Client: The target is the bacterial ribonuclease P protein component: MVHGDIKKNKTIGRLKKRADFLRLNRTQTKWITPSFVLQVDKSASENKQNFGVTVTKKTAPKAVSRNRIKRRLRHLASQYLPEFGKDSCDYVFIGREAALELGFQQMAKDLKWALKRLECLADQS

The starting design is a 94-residue minibinder: NDEDFNKYFSLLLSKLEPEEREIMLSRRERYREAFANAKMPFSEEDIAHAFSAILESIQFARRKGQRTGDTEQYLKEVRETVQLFLDEIEALAQ

Here is the predicted structure of the unmutated complex.
């Protein structure tokens, strides 16, 4: 929570089911950055946002590394998707190895750009 | 446009090792067409950002290869990431 006096907190949910990740994996709405690939499904329920994070063993063979990538991308998503992303979209971050070390400021810039290219950038007014 | 593409493609090449440069050059025309055919036009800033992202990914593979000493795996990873960026940009051009 950035500000304690925000009357309407935008809620972002989590994708939990493997079927949700498979659904996002079939989307053609995706964009690559150094730290992640962003997948979007624009047909999510009205006024809802959900996100998920996945990292394959090919990307990072060690579990500790995969968990670190996931943790960093979850933080990124939680901080910035409610502000940057359109409502009624579901998102999946497919982690890439550079997420282990790339700074959050750069990852946030990449996320905003990805959302712009995918036509999922929220109005900033 | 082609002028912005040429500018940033050349800038990227200047920062690459010879083997990395060969990999990028082999895909130059596909990259140029992908940017030119995009449904939403790529501004100069967008092109610069895309090539900066590609460079960061190549540099990450390079640093990893330097740590491991496995030159074949490093170049395989460079080819894979360069191709992944190209495929994604081409897909969004549709």
């Amino acid at each position: 929570m950035v500000h304690g006096d925000i009357k309407k907190n935008k809620t972002i949910g989590r994708l939990k089911k493997r079927a949700d990740f498979l659904r996002l994996n079939r989307t053609q709405t995706k964009w690559i950055t150094p730290s992640f690939v962003l997948q979007v499904d624009k047909s999510a329920s009205e006024n809802k946002q959900n996100f998920g994070v996945t990292v394959t063993k090919k990307t990072a063979p060690k579990a500790v590394s995969r968990n670190r990538i996931k943790r960093r991308l979850r933080h990124l998503a939680s901080q910035y998707l409610p502000e940057f992303g359109k409502d009624s979209c579901d998102y999946v971050f497919i982690g890439r190895e550079a997420a282990l070390e790339l700074g959050f400021q750069q990852m946030a810039k990449d996320l905003k750009w990805a959302l712009k290219r995918l036509e999922c950038l929220a109005d900033q007014s | 446009n082609d002028e912005d593409f040429n500018k940033y493609f050349s800038l990227l090449l200047s920062k690459l090792e010879p083997e990395e440069r060969e990999i990028m050059l082999s895909r130059r025309e596909r990259y140029r067409e992908a940017f030119a055919n995009a449904k939403m036009p790529f501004s100069e800033e967008d092109i610069a950002h895309a090539f900066s992202a590609i460079l960061e990914s190549i540099q990450f593979a390079r640093r990893k290869g330097q740590r491991t000493g496995d030159t074949e795996q490093y170049l395989k990873e460079v080819r894979e990431t360069v191709q992944l960026f190209l495929d994604e940009i081409e897909a969004l051009a549709q």

Where do they meet?

Consultant: The target offers a strand carrying W31 and I32, the nearby P34, and a helix displaying W113. Charged residues surround these, including the basic K30, K116 and R117 and the acidic E97, E101 and D110. The binder's helix 3 runs from target W113 past P34 to E97, while its helix 4 covers the strand. A binder loop, M40 to F42, lies against target R117. All structures and outcomes here are computed predictions, with no assay behind them.

Client: The first round makes two changes in helix 3, D46N and E56T. What happens?

Consultant: The design ranks lower than the start. D46 hydrogen-bonds to target W113 and forms salt bridges with K116 and R117, which neutral asparagine cannot do. E56 rests on target P34, near the like-charged D110. The variant has no reliable placement on the target, and the effects of the two changes cannot be separated.

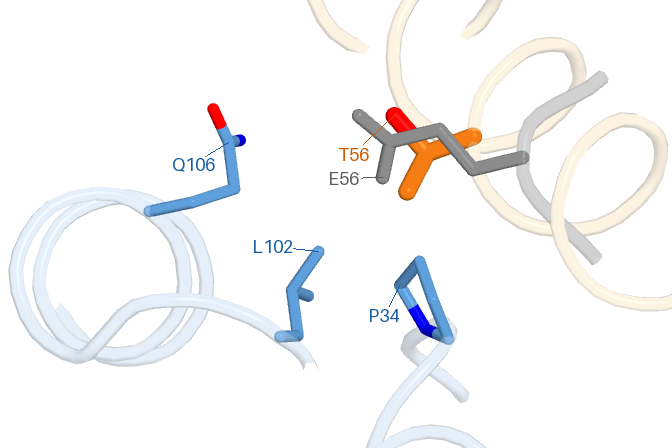
E56T beside target P34, L102 and Q106, with the old side chain gray, the new one orange and target residues blue. Throughout, dashed lines are the polar contacts of just the one model drawn; a bond that most other predictions lack is treated as absent in the text.

Client: What about D46Q with F60N, both in helix 3?

Consultant: That pair ranks far lower. Position 46 again loses its charge, and position 60 loses a ring that lies across target E97, A98 and E101. Either loss could matter, but the new contacts are too uncertain to read.

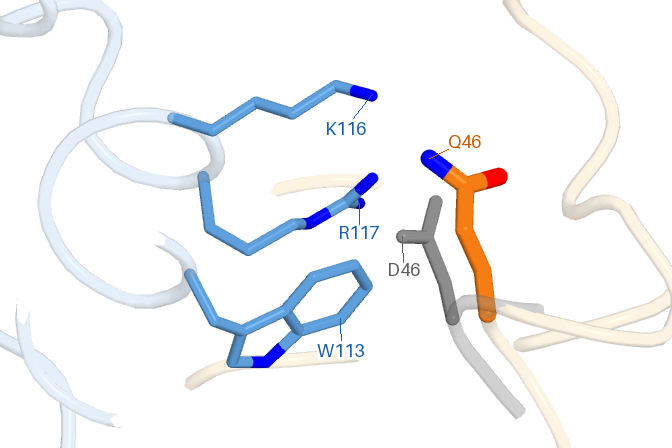
D46Q with target W113, K116 and R117.

Client: And M40I in the loop, with I89L in helix 4?

Consultant: The modelled interface deteriorates. I40 keeps the backbone hydrogen bond and packing with target R117 but loses methionine's contact with E119. L89 does not hold target W31 as isoleucine does, and binder T81 loses its hydrogen bond to target R96. Both replacements are hydrophobic, so shape probably matters at one or both sites.

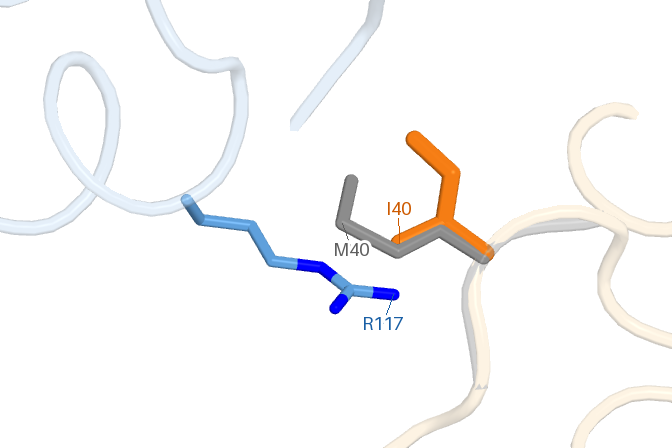
M40I near target R117, with the old binder laid onto the new pose.

Client: How does F85V fare on its own?

Consultant: It is predicted to bind far worse. F85, in helix 4, sits against target I32, and with valine the complex has no dependable arrangement. A short, branched side chain may be unable to fill the space the ring occupies.

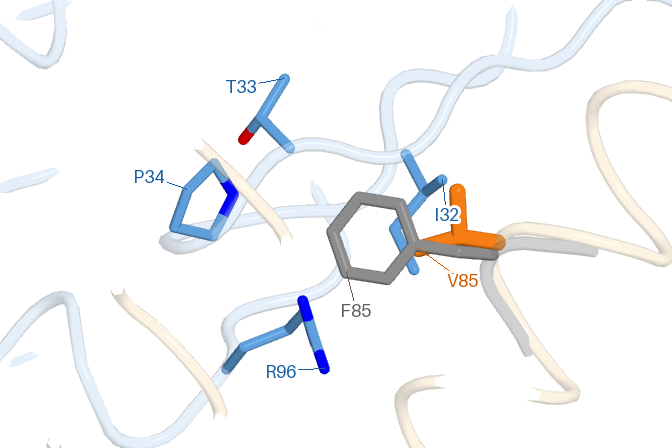
F85V laid onto the earlier design's pose, with target I32, T33, P34 and R96.

Client: What does D46E do?

Consultant: The calculation disfavors it. Glutamate keeps the negative charge that faces target K116 and R117, yet the binder's placement becomes uncertain. That suggests charge alone is not enough, and that aspartate's shorter reach suits the space beside target W113.

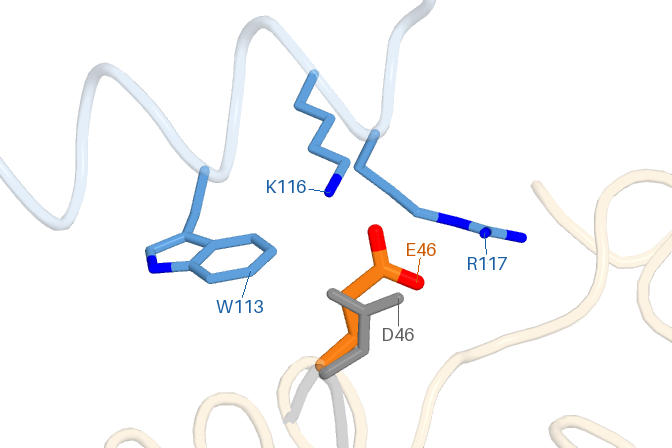
D46E with target W113, K116 and R117.

Client: And S57E, in helix 3?

Consultant: It ranks lower. S57 only grazes target P34 and R96. Glutamate could in principle pair with that arginine, but no trustworthy pose emerges to show it. There may be too little room for a larger, charged group, though the contacts do not settle this.

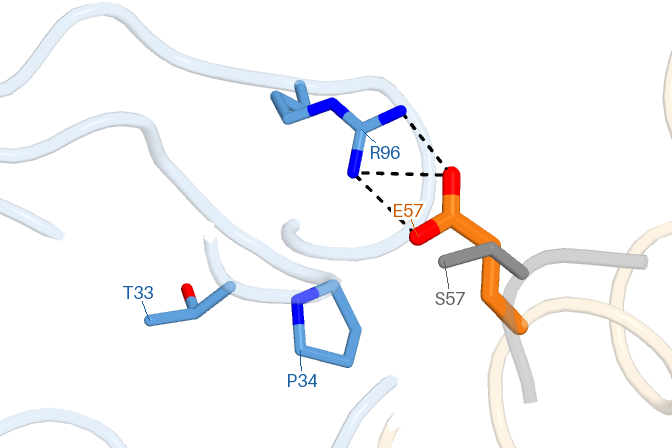
S57E beside target T33, P34 and R96.

Client: Suppose M40D is combined with F85L.

Consultant: Predicted binding is far worse, with no clear docking arrangement. Aspartate replaces a methionine that touches target R117 and E119, while leucine replaces the ring on target I32. The result is consistent with a need for phenylalanine at 85, but the loop change may contribute too.

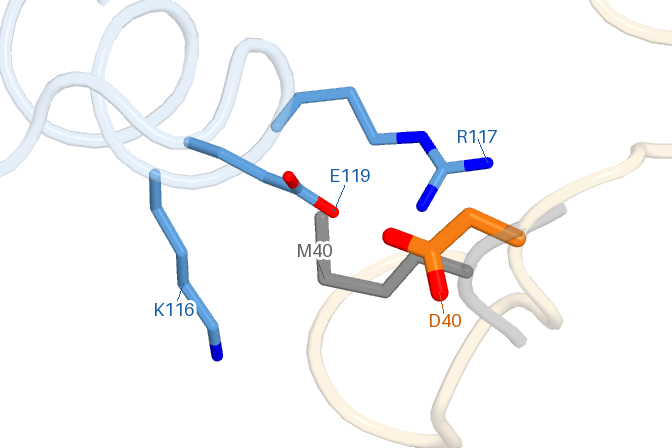
M40D with target K116, R117 and E119.

Client: What comes of H49F in helix 3, together with F85Y?

Consultant: They are strongly disfavored. H49 lies against target W113 and D110 and hydrogen-bonds to the latter, which phenylalanine's side chain cannot do. Tyrosine adds a polar hydroxyl to the ring that meets target I32. Without a reliable pose, both are only possible explanations.

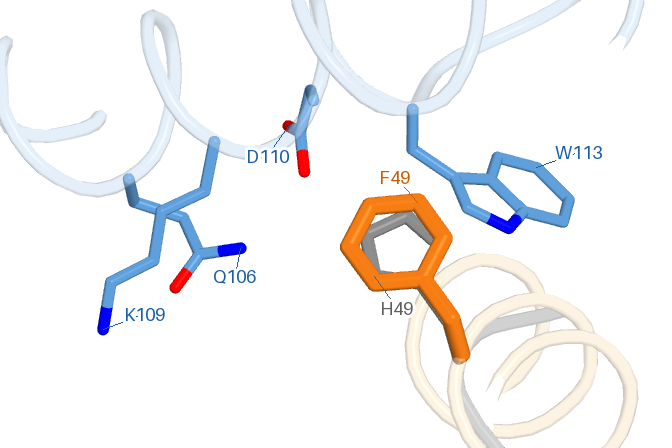
H49F among target Q106, K109, D110 and W113.

Client: And P41W in the loop, with H49I?

Consultant: This design ranks far lower, and its contacts are unresolved. The backbone of P41 hydrogen-bonds to target R117, and proline's rigidity may help position it. Isoleucine at 49 offers target D110 no side-chain hydrogen bond. Neither change can be blamed alone.

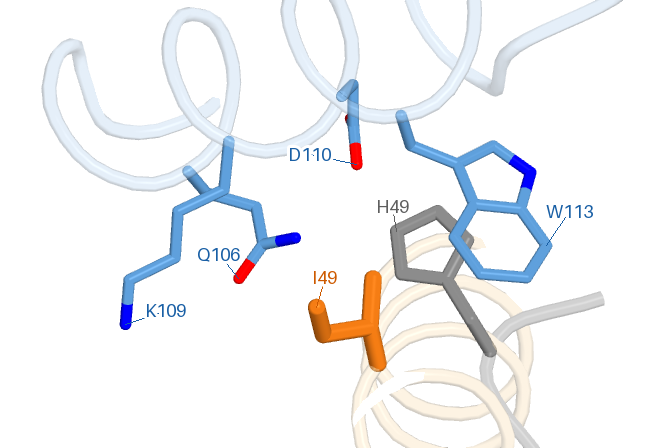
H49I among target Q106, K109, D110 and W113.

Client: How about M40F alone?

Consultant: The modelled interface deteriorates, so the starting design remains the current lead. F40 merely brushes target R117 and E119, giving up methionine's packing and the backbone hydrogen bond to R117. The bond from binder T81 to target R96 also goes. A rigid ring may fit here less easily than a flexible chain.

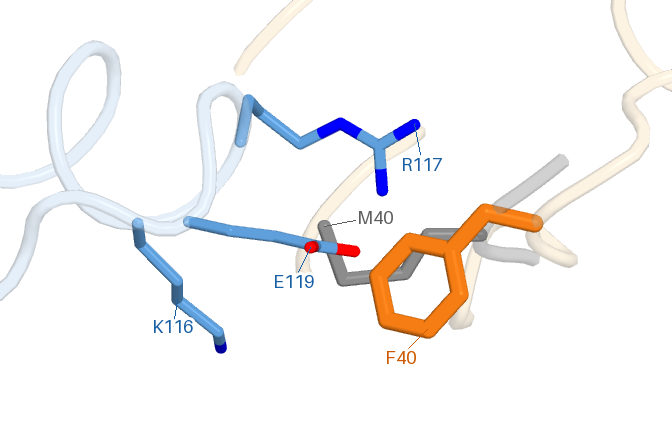
M40F with target K116, R117 and E119.

Client: What happens with E56R, in helix 3?

Consultant: It is predicted to bind better and becomes the current lead. E56 places a negative charge near target D110, whereas R56 forms a salt bridge with it, keeps the contact with target P34 and reaches Q106. Turning repulsion into attraction is the likely benefit. Elsewhere, binder H49 shifts its packing from target D110 to K109, and binder R67 gains a salt bridge to target E101.

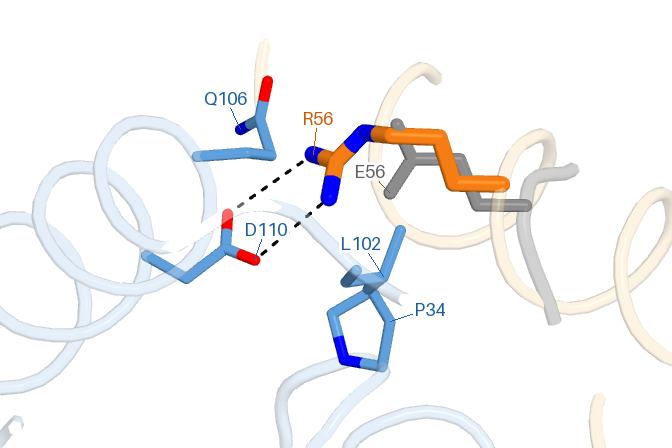
E56R with target P34, L102, Q106 and D110.

Client: On that lead, what do R63E in helix 3 and L84Q in helix 4 do?

Consultant: Together they rank far lower. R63 has a salt bridge to target E101, while E63 finds no lasting partner. Q84 hydrogen-bonds to target R96 but gives up leucine's hydrophobic contact with I32. The new bond apparently fails to make up for what is lost.

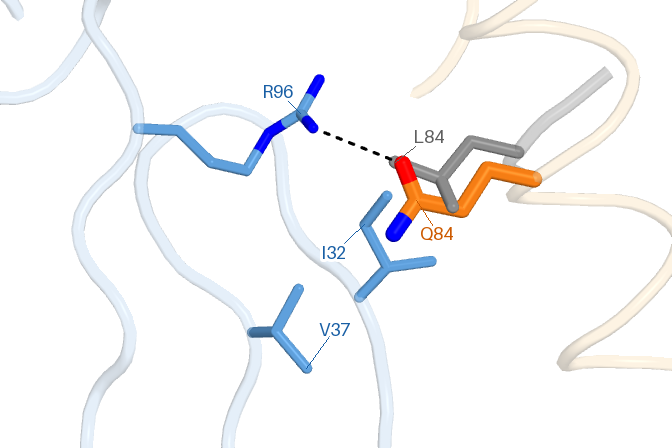
L84Q beside target I32, V37 and R96.

Client: And M40R in the loop?

Consultant: It is disfavored. In the current lead, M40 lies against target K116 and R117 and makes a backbone hydrogen bond to R117. R40 trades these for a salt bridge to target E119, and binder H49 loses contact with target K109. The loop's hold on R117 seems more valuable than the added charge pair.

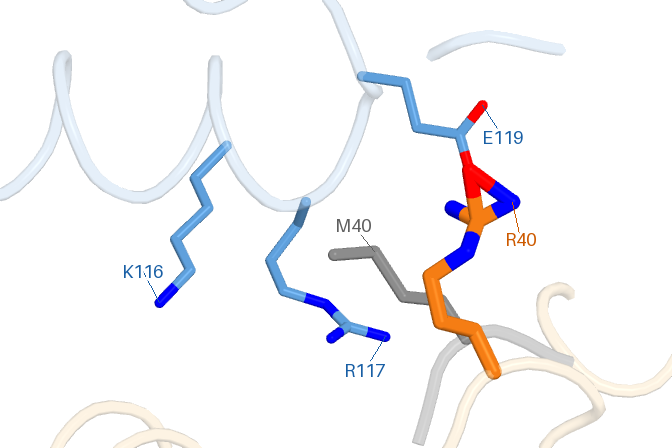
M40R with target K116, R117 and E119.

Client: What about A50S in helix 3 with E88F in helix 4?

Consultant: The modelled interface improves greatly, and both changes join E56R in the current lead. E88 touches target K30 and I32 and has a salt bridge to K30. F88 gives up the bridge but spreads across target K30, W31, I32 and V37, a largely hydrophobic patch. S50 has only a faint contact with target W113, where alanine sits snugly. The contacts point to F88 as the source of the gain, but no variant isolates it.

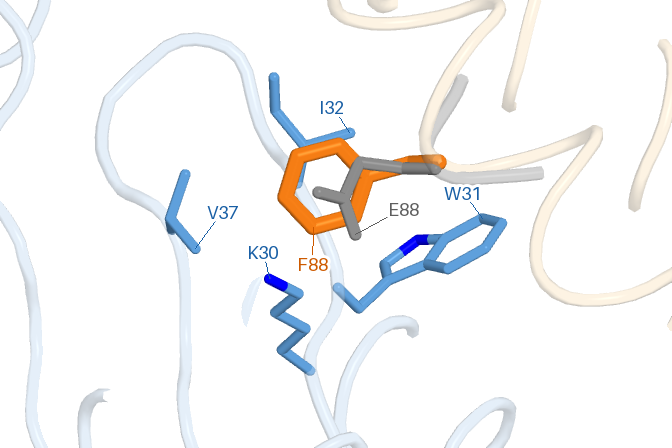
E88F with target K30, W31, I32 and V37.

Client: How does M40R fare on this background?

Consultant: It ranks about level with the current lead and is not carried forward. This time R40 keeps the backbone hydrogen bond to target R117 while adding another hydrogen bond to that residue's backbone and a salt bridge to E119. It also brings its positive charge close to R117, which may offset the gains. Keeping the backbone bond could explain the difference from the earlier M40R round.

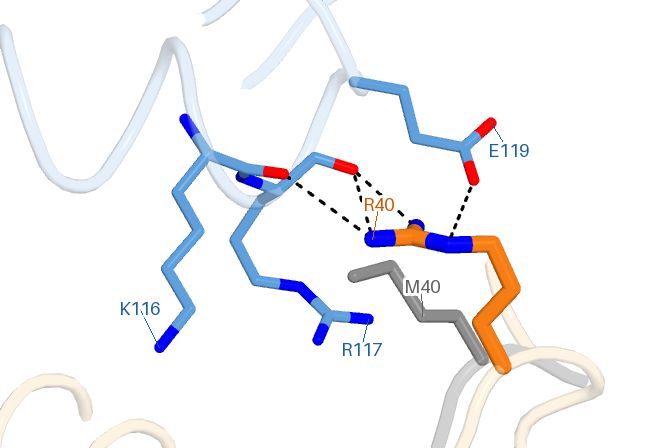
M40R beside target K116, R117 and E119.

Client: And K64A, in helix 3?

Consultant: Predicted binding worsens. K64 forms a salt bridge with target E97, and alanine makes no consistent contact in its place. Since this is a single change, that charge pair probably contributes.

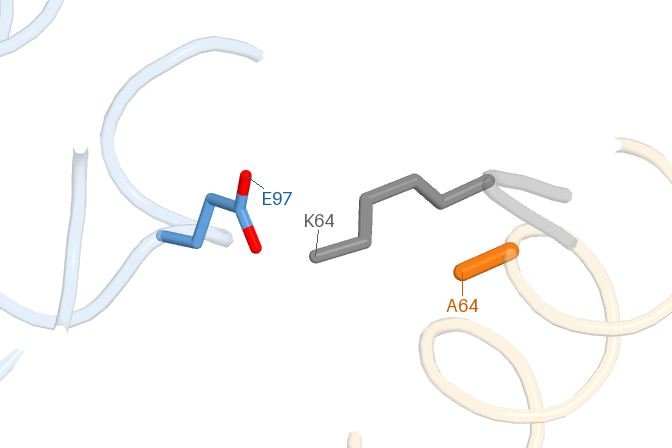
K64A opposite target E97.

Client: What is the result of D46F with R56W?

Consultant: The calculation strongly disfavors them. The current lead has salt bridges from D46 to target R117 and from R56 to target D110. Bulky, neutral rings can supply neither, and the variant has no convincing placement. These sites appear to favor complementary charge over hydrophobic bulk, although their separate effects are unknown.

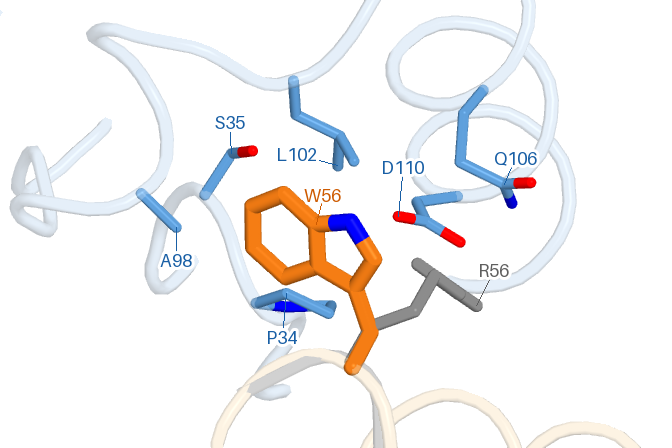
R56W laid onto the earlier design's pose, with target residues including P34, L102, Q106 and D110.

Client: And L92E, in helix 4?

Consultant: It ranks higher and becomes the current lead. L92 rests against target W31. E92 preserves that contact and adds a salt bridge to target R117. Glutamate plausibly suits this border between aromatic and basic surface because it has both carbons that can pack and an acidic tip.

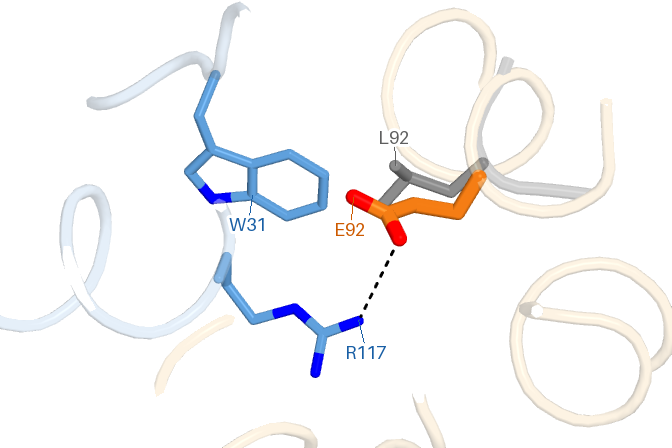
L92E with target W31 and R117.

Client: Which design is best overall?

Consultant: The one carrying A50S, E56R, E88F and L92E. It ranks far higher than the start, and its interface is predicted with confidence. Its sequence is: NDEDFNKYFSLLLSKLEPEEREIMLSRRERYREAFANAKMPFSEEDIAHSFSAILRSIQFARRKGQRTGDTEQYLKEVRETVQLFLDFIEAEAQ

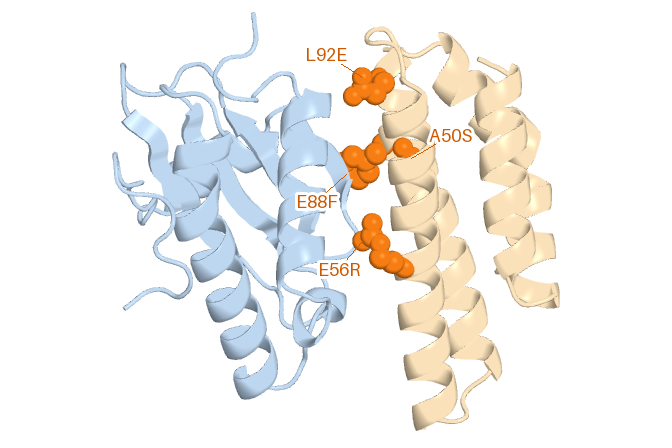
The whole final complex, with the target pale blue, the binder pale orange and the side chains that differ from the start as orange spheres.

Client: So what does this target want from a binder?

Consultant: The predictions favor hydrophobic cover for the target strand, with matched charges around it. On binder helix 4, that means L84 and F85 against target I32, I89 against W31, and F88 across both. Every variant replacing F85 ranks far lower, though only valine is tested alone.

Along helix 3, they favor positive side chains at 56, 63 and 64, facing target D110, E101 and E97 respectively. Acids at binder 46 and 92 suit target R117, with aspartate preferred at 46. Binder H49 supplies a hydrogen bond to target D110, and binder F60 supplies a ring over target A98. The evidence for positions 49, 60, 63, 84, 88 and 89 comes from paired changes, so it is less certain. In the loop, M40 and P41 hold target R117 through their backbones, and no replacement tried at 40 ranks above methionine.

The predictions argue against an acid facing target D110, glutamate at binder 46 or 57, a small side chain at 85, and loop changes that release target R117. A new polar contact is most clearly favored when it preserves the packing already there, as R56 and E92 do.